Redesigning a Minibinder for the Antitoxin HigA

The target is a HigA family addiction module antitoxin from Alphaproteobacteria.

Target sequence: MADGTLRDQSIEPSHPGELLGEIVIPGTGLPKTHIAQRLHLSRQTLHDIITRKQPVTPTVAAKLGKLFGNGAGFWIRMQATYDTWHAEHDVDVSQIETLDMA

Starting binder sequence: MAEFDIDVLEKAVEEKSAGLTQTILLIAIEDKEFMKEYIKRMGGDKEKAKKALVDMGKDYVKNLEALEKIIDKNMQ

Structure prediction before any mutation:
């Protein structure tokens, strides 16, 4: 994929919770509890996403995309980028051989 | 409207979060609406806009030439 040739793979991509907690929510000037209410999420769920304990699921991505106006796809792709890096970086696959299927 | 605000990219760079800046920059340069708005913010000066984006990304990408090519492609 084009991302693999450009992206510096030594740099962990950001979990969507980092963007949400450090930039997007503070940029609203609203408290996190208010944002959780608007999203119809519990405060604990929002906290767990922001602290990277929980992924942004497709359901949450739809809510974020609606509330912030940037669409579910943005949040889903950001989470997928994070998950792909960790799958490729954290999982030892040296004992699995690629099938010769060209 | 772009999926992504110019101010969000600038804040990521200000905070010096390598992961956030790399992620957001790569989304931004593929978003033609973002690129249009960014050029507009630079007074319509495509070369100024390109230089700024390259300066943001140079420490976070493996291949600087590839970064420049993607930026050029999406400034048209």
């Amino acid at each position: 994929m084009a991302d693999g040739t450009l992206r510096d793979q030594s740099i962990e991509p950001s979990h969507p919770g980092e963007l949400l907690g450090e930039i997007v929510i503070p940029g609203t000037g609203l408290p996190k509890t208010h944002i959780a209410q608007r999203l119809h999420l519990s405060r604990q769920t929002l906290h767990d996403i922001i602290t990277r304990k929980q992924p942004v699921t497709p359901t949450v991505a739809a809510k974020l995309g609606k509330l912030f106006g940037n669409g579910a796809g943005f949040w889903i792709r950001m989470q997928a980028t994070y998950d792909t890096w960790h799958a490729e970086h954290d999982v030892d696959v040296s004992q699995i051989e690629t099938l010769d299927m060209a | 409207m772009a999926e992504f605000d110019i101010d969000v990219l600038e804040k990521a760079v200000e905070e010096k979060s390598a992961g956030l800046t790399q992620t957001i920059l790569l989304i931004a340069i593929e978003d033609k609406e973002f690129m249009k708005e960014y050029i507009k913010r630079m007074g319509g000066d495509k070369e100024k806009a390109k230089k700024a984006l390259v300066d943001m990304g140079k420490d976070y990408v493996k291949n600087l030439e590839a970064l420049e090519k993607i930026i050029d492609k999406n400034m048209q």

Every structure here, and every gain, loss or tie, is a computational estimate and not a laboratory measurement.

1. Is the V61M variant predicted to be worse at binding the target than the current lead, which at this point is the starting design? Result: No, it is predicted to be equivalent, so the lead stays as it is. Binder residue 61 sits in a loop, where V61 rests against the target's L6. M61 keeps that contact, and the binder's I24 also picks up the target's L19. A likely reason for the tie is that one apolar side chain replaces another against the same apolar neighbor.

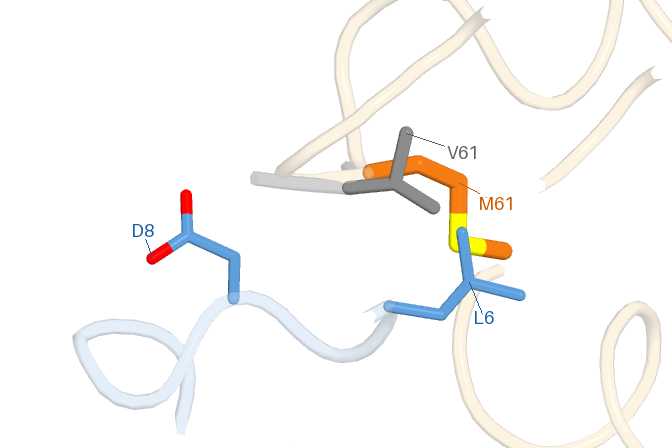
Close-up of V61M beside target residues L6 and D8, with the old side chain in gray, the new one in orange and the target in blue. Dashes in these pictures mark polar contacts in a single prediction; the text goes by what most predictions agree on, which may be fewer bonds.

2. How does L67I change predicted affinity for the target? Result: It probably leaves it unchanged, and the lead is kept. L67 lies on the binder's helix 5 and only grazes the target's L6, while I67 makes a fuller contact there. Other binder residues shift in turn: V61 leaves L6, Q22 trades the target's I11 for D8, and T23 swaps a hydrogen bond to the backbone of S14 for one to R7. Leucine and isoleucine are similar in size and equally apolar, which probably explains why little changes overall.

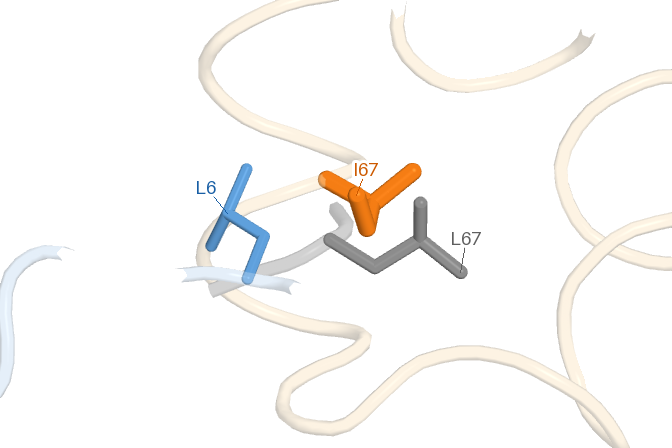
Close-up of L67I beside target residue L6.

3. Predict the direction in which Q22I and N63W, made together, shift affinity for the target. Result: Downward; affinity is expected to drop by a large margin, and neither substitution is kept. In the lead, Q22 on helix 2 lies against the target's R7 and I11 and hydrogen-bonds to the backbone of D8 and I11. N63, in a loop, just reaches L6. With both changes, the model can't place the binder reliably, so there are no new contacts to read. Isoleucine has no side-chain group that can hydrogen-bond, which may be part of the problem, but the pair can't be separated.

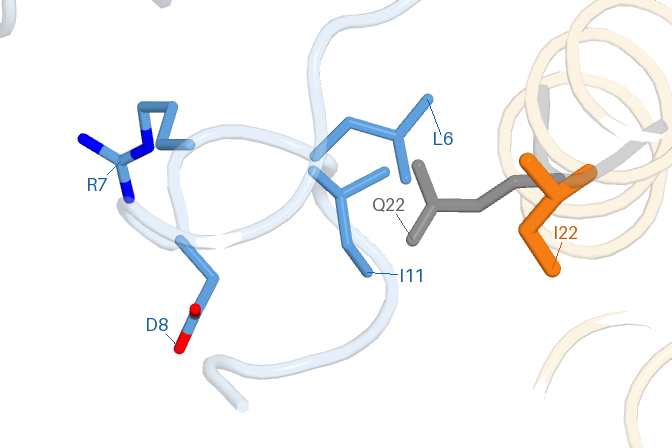
Close-up of Q22I beside target residues L6, R7, D8 and I11.

4. Is the variant carrying E3H, L20V, V61I and N63D predicted to be worse at binding the target than the current lead? Result: No, it is predicted to be equivalent, and the lead doesn't change. On helix 1, E3 contacts the target's F74 and forms a salt bridge with R77; H3 has no lasting contact. On helix 2, V20 loses L20's contacts with L19 and I23 but keeps S14 and E18, and its backbone now hydrogen-bonds to S14. I61 still meets L6, and D63 touches it as lightly as N63 does. Elsewhere, the binder's F4 moves from F74 to V24 and F68, M1 pairs with G69 through the backbone, and S17 loses its hydrogen bond to E18. The gains may offset the losses, though the contacts alone can't prove it.

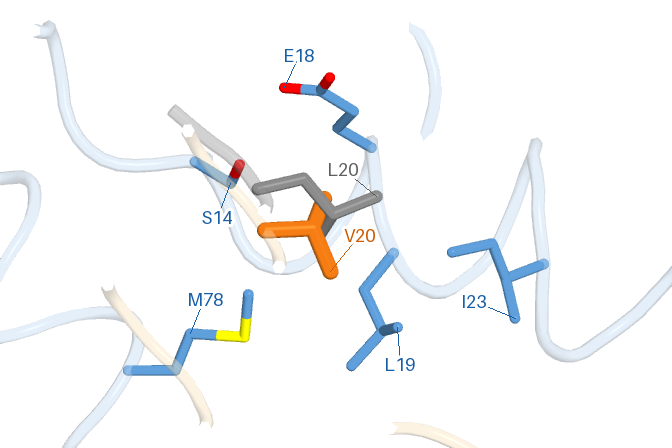
Close-up of L20V beside target residues S14, E18, L19, I23 and M78.

5. How does the combination of F4H, A18S, Q22L and L26G change predicted affinity for the target? Result: It probably lowers it a great deal, and the lead stands. In that lead, F4 on helix 1 rests on the target's F74. On helix 2, A18 lightly meets I11, Q22 holds R7, D8 and I11, and L26 covers L6 and R7. The four-way variant has no dependable predicted placement, so its contacts can't be compared. Glycine has no side chain to replace leucine's apolar surface, a plausible cost, but the blame can't be divided among the four.

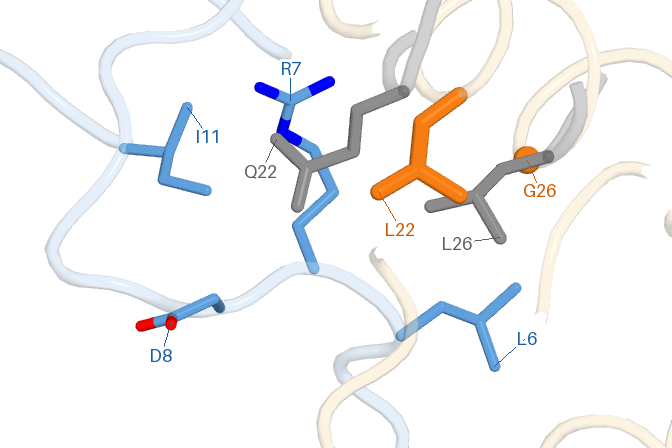
Close-up of Q22L and L26G beside target residues L6, R7, D8 and I11.

6. Predict the direction in which D5M shifts affinity for the target. Result: Upward; affinity is expected to rise by a large margin, and M5 joins the lead. D5 sits on helix 1 without any steady contact, whereas M5 lies against the target's N70 and F74. The binder's F4 leaves F74 for V24, F68 and N70, and E3 gives up its salt bridge with R77. The gain probably comes from replacing a charged side chain with a long apolar one beside aromatic F74. Because this is a single substitution, the predicted gain belongs to it alone.

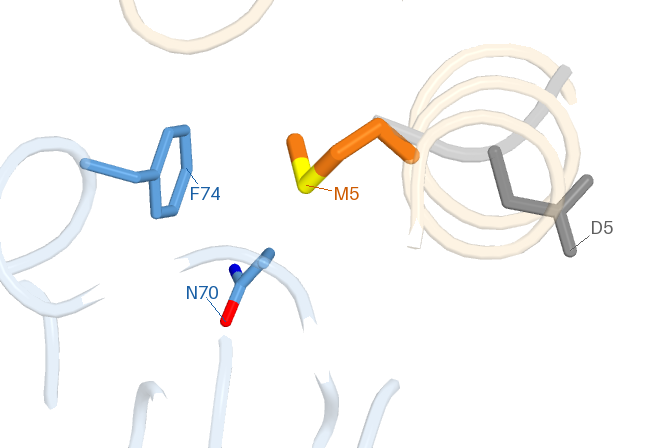
Close-up of D5M beside target residues N70 and F74.

7. Is the variant with K11L, G19S, L20A and Y60R predicted to be worse at binding the target than the current lead? Result: Yes, it is predicted to be far worse, so all four are dropped. In the lead, K11 on helix 1 rests on the target's I23. On helix 2, G19 skims the stretch from I11 to S14, while L20 covers S14, E18 and L19 and hydrogen-bonds to S14 through its backbone. In a loop, Y60 meets I11 and pairs with D8 backbone to backbone. The variant yields no trustworthy placement. Alanine offers much less apolar surface than leucine, which may contribute, but no single change can be blamed.

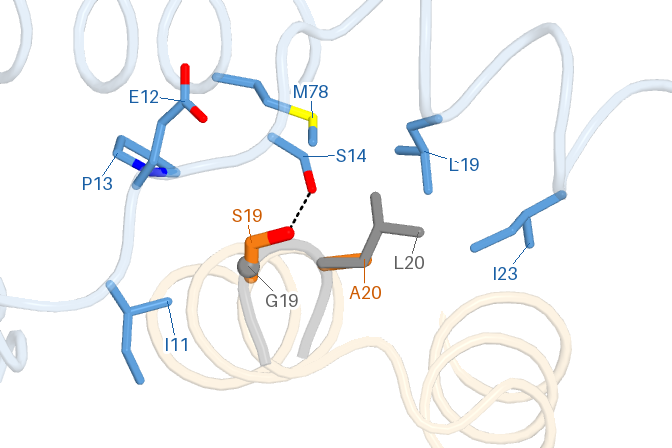
Close-up of L20A and G19S beside target residues I11, E12, P13, S14, L19, I23 and M78.

8. How does the set F4L, V8F, G19S and Q22R change predicted affinity for the target? Result: It probably lowers it sharply, and the lead is unchanged. On helix 1, L4 touches only G69, where F4 reaches V24, F68 and N70, and F8 exchanges V8's contact with I23 for one with V24 while keeping L19. On helix 2, S19 gains hydrogen bonds with S14. R22, however, loses Q22's hydrogen bonds to R7 and to the D8 backbone. The binder's M5 also leaves N70, and Y60 leaves I11. One likely penalty is that R22 brings a positive charge close to the target's own positive R7.

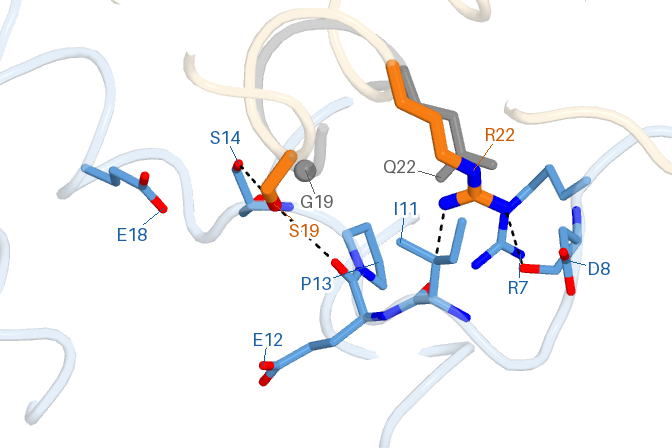
Close-up of Q22R and G19S beside target residues R7, D8, I11, E12, P13, S14 and E18.

9. Predict the direction in which Q22M, E30S, Y60F and K62Y together shift affinity for the target. Result: Downward; affinity is expected to fall steeply, and none of the four is adopted. In the lead, Q22 on helix 2 hydrogen-bonds to R7 and to the backbone of D8, while E30, on the same helix, has no steady contact. In the loop, Y60 meets I11 and pairs with D8 through the backbone, and K62 rests on R7 and pairs with L6 in the same way. The model finds no reliable placement for the variant. Methionine can't replace glutamine's polar side-chain bonds, one possible factor among four.

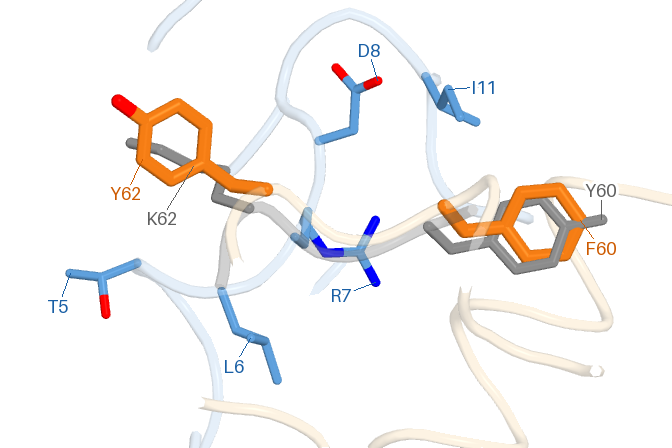
Close-up of K62Y and Y60F beside target residues T5, L6, R7, D8 and I11.

10. Is the variant with A12Y and T23E predicted to be worse at binding the target than the current lead? Result: Yes, it is predicted to be far worse, and the lead holds. On helix 1, A12 brushes I23, but the larger Y12 finds no steady contact. On helix 2, E23 forms a salt bridge with R7 and meets P13 and M78, but T23's hydrogen bond to the S14 backbone is gone. The binder's M5 also loses both N70 and F74. Losing that apolar contact with F74 may outweigh the new salt bridge, though the two substitutions can't be told apart.

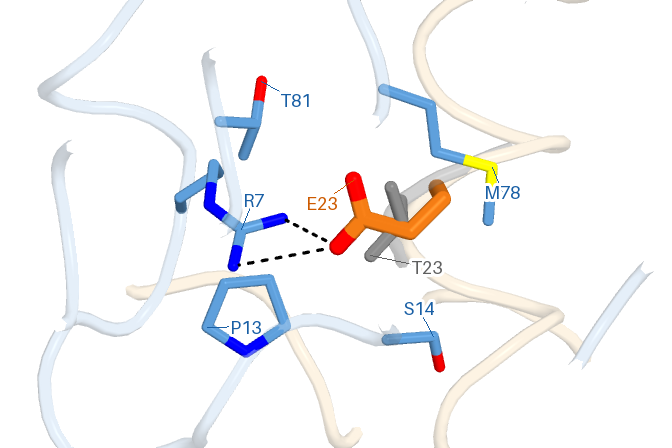
Close-up of T23E beside target residues R7, P13, S14, M78 and T81.

11. How does pairing A2S with T23S change predicted affinity for the target? Result: It probably raises it, a plain gain, and both S2 and S23 enter the lead. Position 2, at the start of helix 1, has no steady contact before or after. On helix 2, S23 keeps both of T23's interactions: the hydrogen bond to the S14 backbone and the contact with M78. The one new contact is the binder's M1 against G69. Serine retains threonine's hydroxyl in a smaller side chain, which fits the preserved bond, but the contacts don't really explain the gain or say which change drives it.

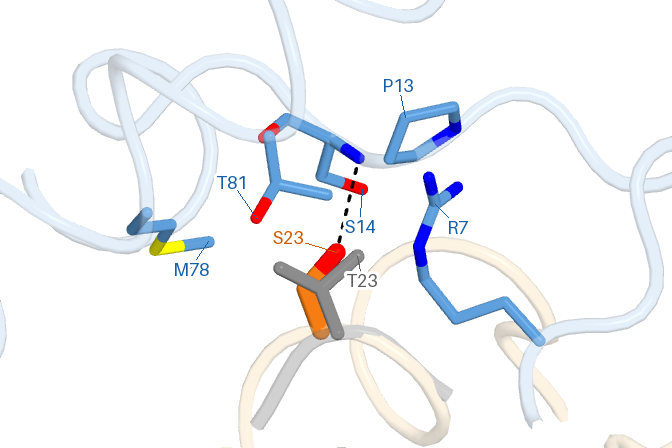
Close-up of T23S beside target residues R7, P13, S14, M78 and T81.

12. Predict the direction in which V8T, E15T, K62M and A66K, made together, shift affinity for the target. Result: Upward; affinity is expected to rise plainly, and all four join the lead. On helix 1, T8 keeps L19 but loses I23, and T15 touches I23 as lightly as E15 does. In the loop, M62 retains the backbone pairing with L6 and swaps contact with T5 for D8. On helix 5, A66 only grazes L6, while K66 rests on it and hydrogen-bonds to the backbone of G4. Lysine's longer, polar-tipped side chain plausibly helps, but the gain belongs to the group.

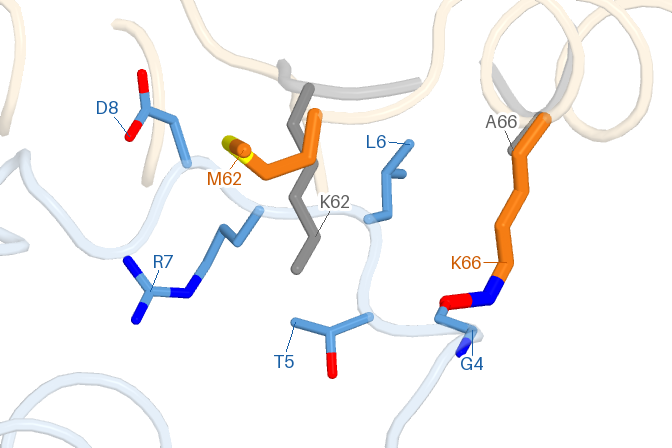
Close-up of K62M and A66K beside target residues G4, T5, L6, R7 and D8.

13. Is the variant with M5L, L20H, Q22W and S23V predicted to be worse at binding the target than the current lead? Result: Yes, it is predicted to be far worse, and the lead remains. On helix 1, L5 keeps F74 but loses N70. The other three changes are on helix 2. H20 adds hydrogen bonds to S14 and E22, yet W22 has none of Q22's hydrogen bonds and rests on R7 and P13. V23 gains T81 but loses the bond to the S14 backbone, which its purely hydrocarbon side chain can't make. Those lost polar contacts may matter more than what H20 gains, though the four effects are mixed.

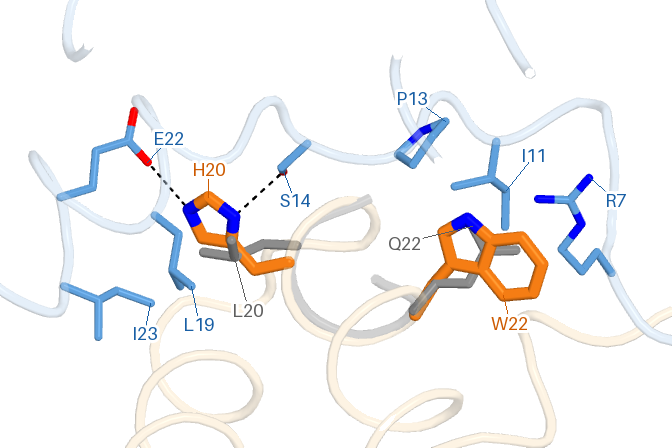
Close-up of L20H and Q22W beside target residues R7, I11, P13, S14, L19, E22 and I23.

14. How does the pair M5E and S23T change predicted affinity for the target? Result: It probably lowers it, and the lead keeps M5 and S23. On helix 1, E5 merely skims N70 and F74, where M5 lies firmly against them. On helix 2, T23 still meets M78 but no longer hydrogen-bonds to the S14 backbone. The binder's S17 gains a hydrogen bond to E18. A charged side chain is a poor match for aromatic F74, a likely part of the loss, although the return to threonine may share in it.

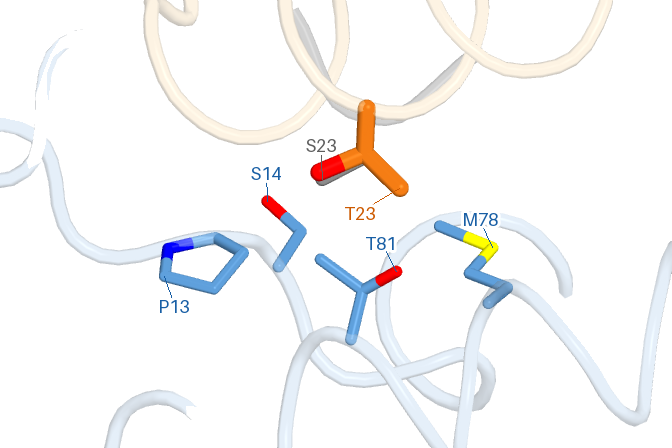
Close-up of S23T beside target residues P13, S14, M78 and T81.

15. Predict the direction in which L26A shifts affinity for the target. Result: Downward; affinity is expected to drop by a large margin, and L26 stays. This helix 2 residue rests on R7, and A26 still touches it. Around it, the binder's M62 and N63 gain contacts with L6, but Q22 pulls away from R7 and I11, and Y60 loses its backbone pairing with D8. The smaller alanine probably leaves too little apolar surface to hold this region together. As a lone substitution, it carries the whole predicted loss.

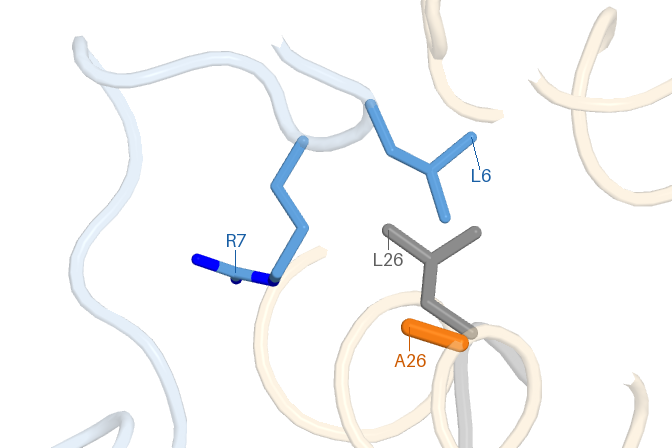
Close-up of L26A beside target residues L6 and R7.

16. Is the variant with M5I, S23V, I24F and K66Q predicted to be worse at binding the target than the current lead? Result: Yes, it is predicted to be worse, so the lead doesn't move. On helix 1, I5 keeps N70 but loses F74. On helix 2, V23 adds T81 but gives up the hydrogen bond to the S14 backbone, while F24 meets the same L19 and F74 as I24. On helix 5, Q66 stays on L6 without the bond to the G4 backbone. The binder's F4 also loses F68 and N70. The missing hydrogen bond at position 23 is one plausible cause among several.

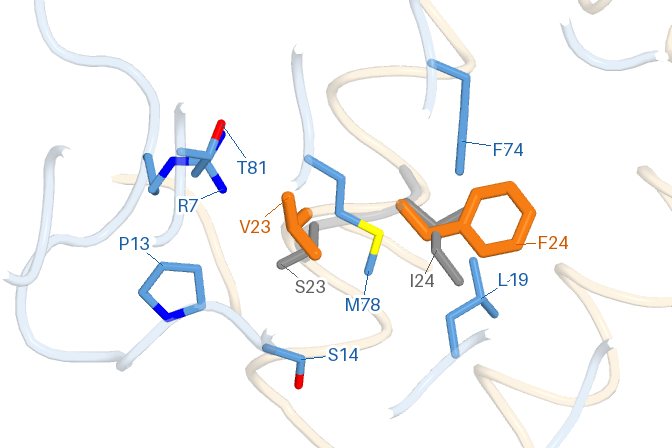
Close-up of S23V and I24F beside target residues R7, P13, S14, L19, F74, M78 and T81.

17. How does the set A18I, L20E, I24L and M62Q change predicted affinity for the target? Result: It probably lowers it severely, and the lead is retained. On helix 2, I18 still meets I11, and L24 still meets L19 and F74. In the loop, Q62 keeps M62's contacts and adds R7. The clearest change is at position 20, also on helix 2: E20 loses the backbone hydrogen bond to S14 and sits near the target's E18 and E22. Repulsion between these negative charges is the likeliest explanation, though the other three changes aren't cleared.

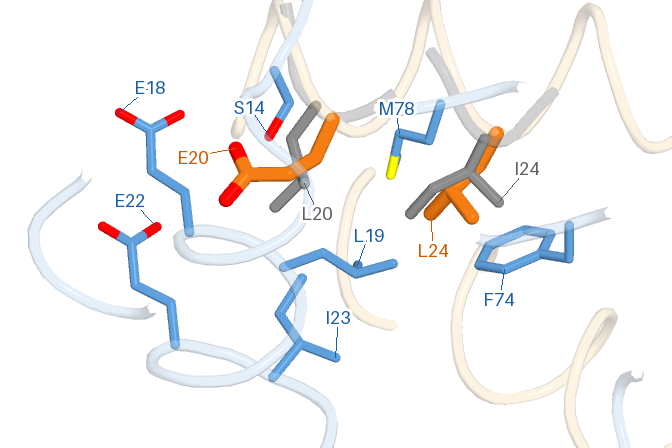
Close-up of L20E and I24L beside target residues S14, E18, L19, E22, I23, F74 and M78.

18. Predict the direction in which T8F and I70V together shift affinity for the target. Result: Neither direction; affinity is expected to stay about the same, and the lead keeps T8 and I70. On helix 1, F8 holds L19 and adds V24, but the neighboring F4 gives up V24 and N70. On helix 5, V70 touches L6 as lightly as I70 does. The larger aromatic ring seems to gain contact at F4's expense, which would fit an even result.

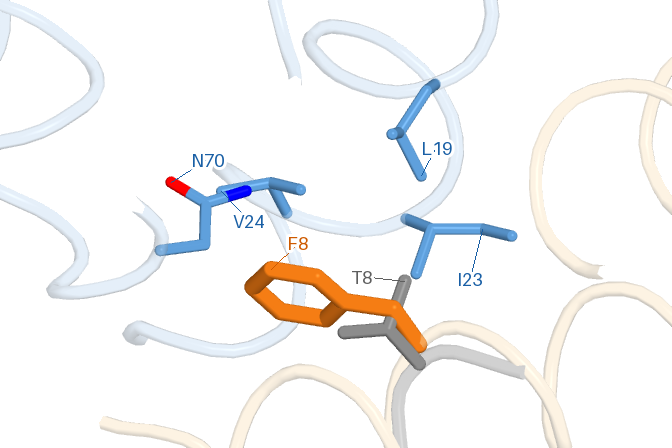
Close-up of T8F beside target residues L19, I23, V24 and N70.

19. Is the K66R variant predicted to be worse at binding the target than the current lead? Result: No, it is predicted to be equivalent, and K66 stays. On helix 5, R66 still rests on L6 but loses K66's hydrogen bond to the G4 backbone. That bond therefore seems to add little by itself. Both side chains are long and positively charged, which may be why the swap is tolerated.

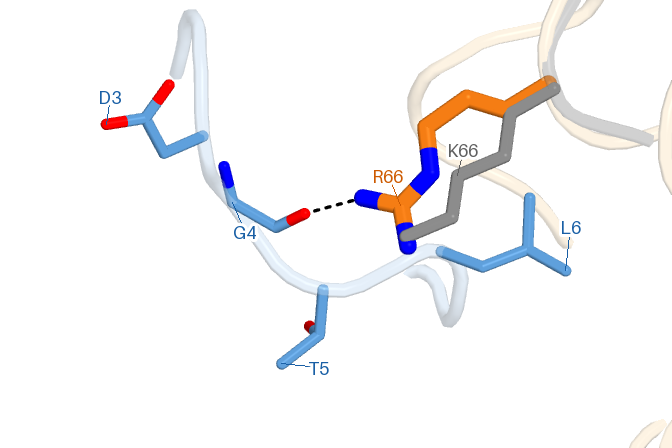
Close-up of K66R beside target residues D3, G4, T5 and L6.

The best design overall is therefore the lead set by design 12. It carries D5M, A2S, T23S, V8T, E15T, K62M and A66K, and is predicted to bind far better than the starting design.

Final binder sequence: MSEFMIDTLEKAVETKSAGLTQSILLIAIEDKEFMKEYIKRMGGDKEKAKKALVDMGKDYVMNLEKLEKIIDKNMQ

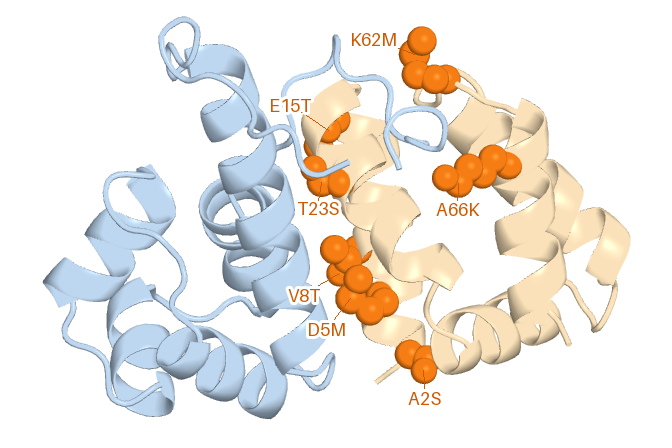
The whole final complex, with the target in pale blue, the binder in pale orange and the side chains that differ from the start shown as orange spheres.

What does this target want from a binder? The predictions favor an apolar helix 1 face against the target's V24, F68, N70 and F74, carried by F4 and M5. The case for M5 is strongest, since D5M is tested alone; leucine, isoleucine and glutamate there appear only in weaker combinations.

On helix 2, L26 should stay large and apolar, as L26A alone is costly. Position 20 looks best apolar: valine appears in a tie, while glutamate, near the target's E18 and E22, appears in a severe loss. Q22 suits a polar, uncharged side chain that can hydrogen-bond around R7 and D8. All five replacements there appear in much weaker designs, though never alone. Position 23 favors a small hydroxyl side chain, with serine in the lead, and valine and glutamate both appear in losing sets.

Around the target's L6, the predictions are more forgiving. Position 61 accepts valine, methionine or isoleucine, and position 66 accepts lysine or arginine. The main things to avoid are charge beside F74, negative charge near E18 and E22, positive charge near R7, and trimming L26.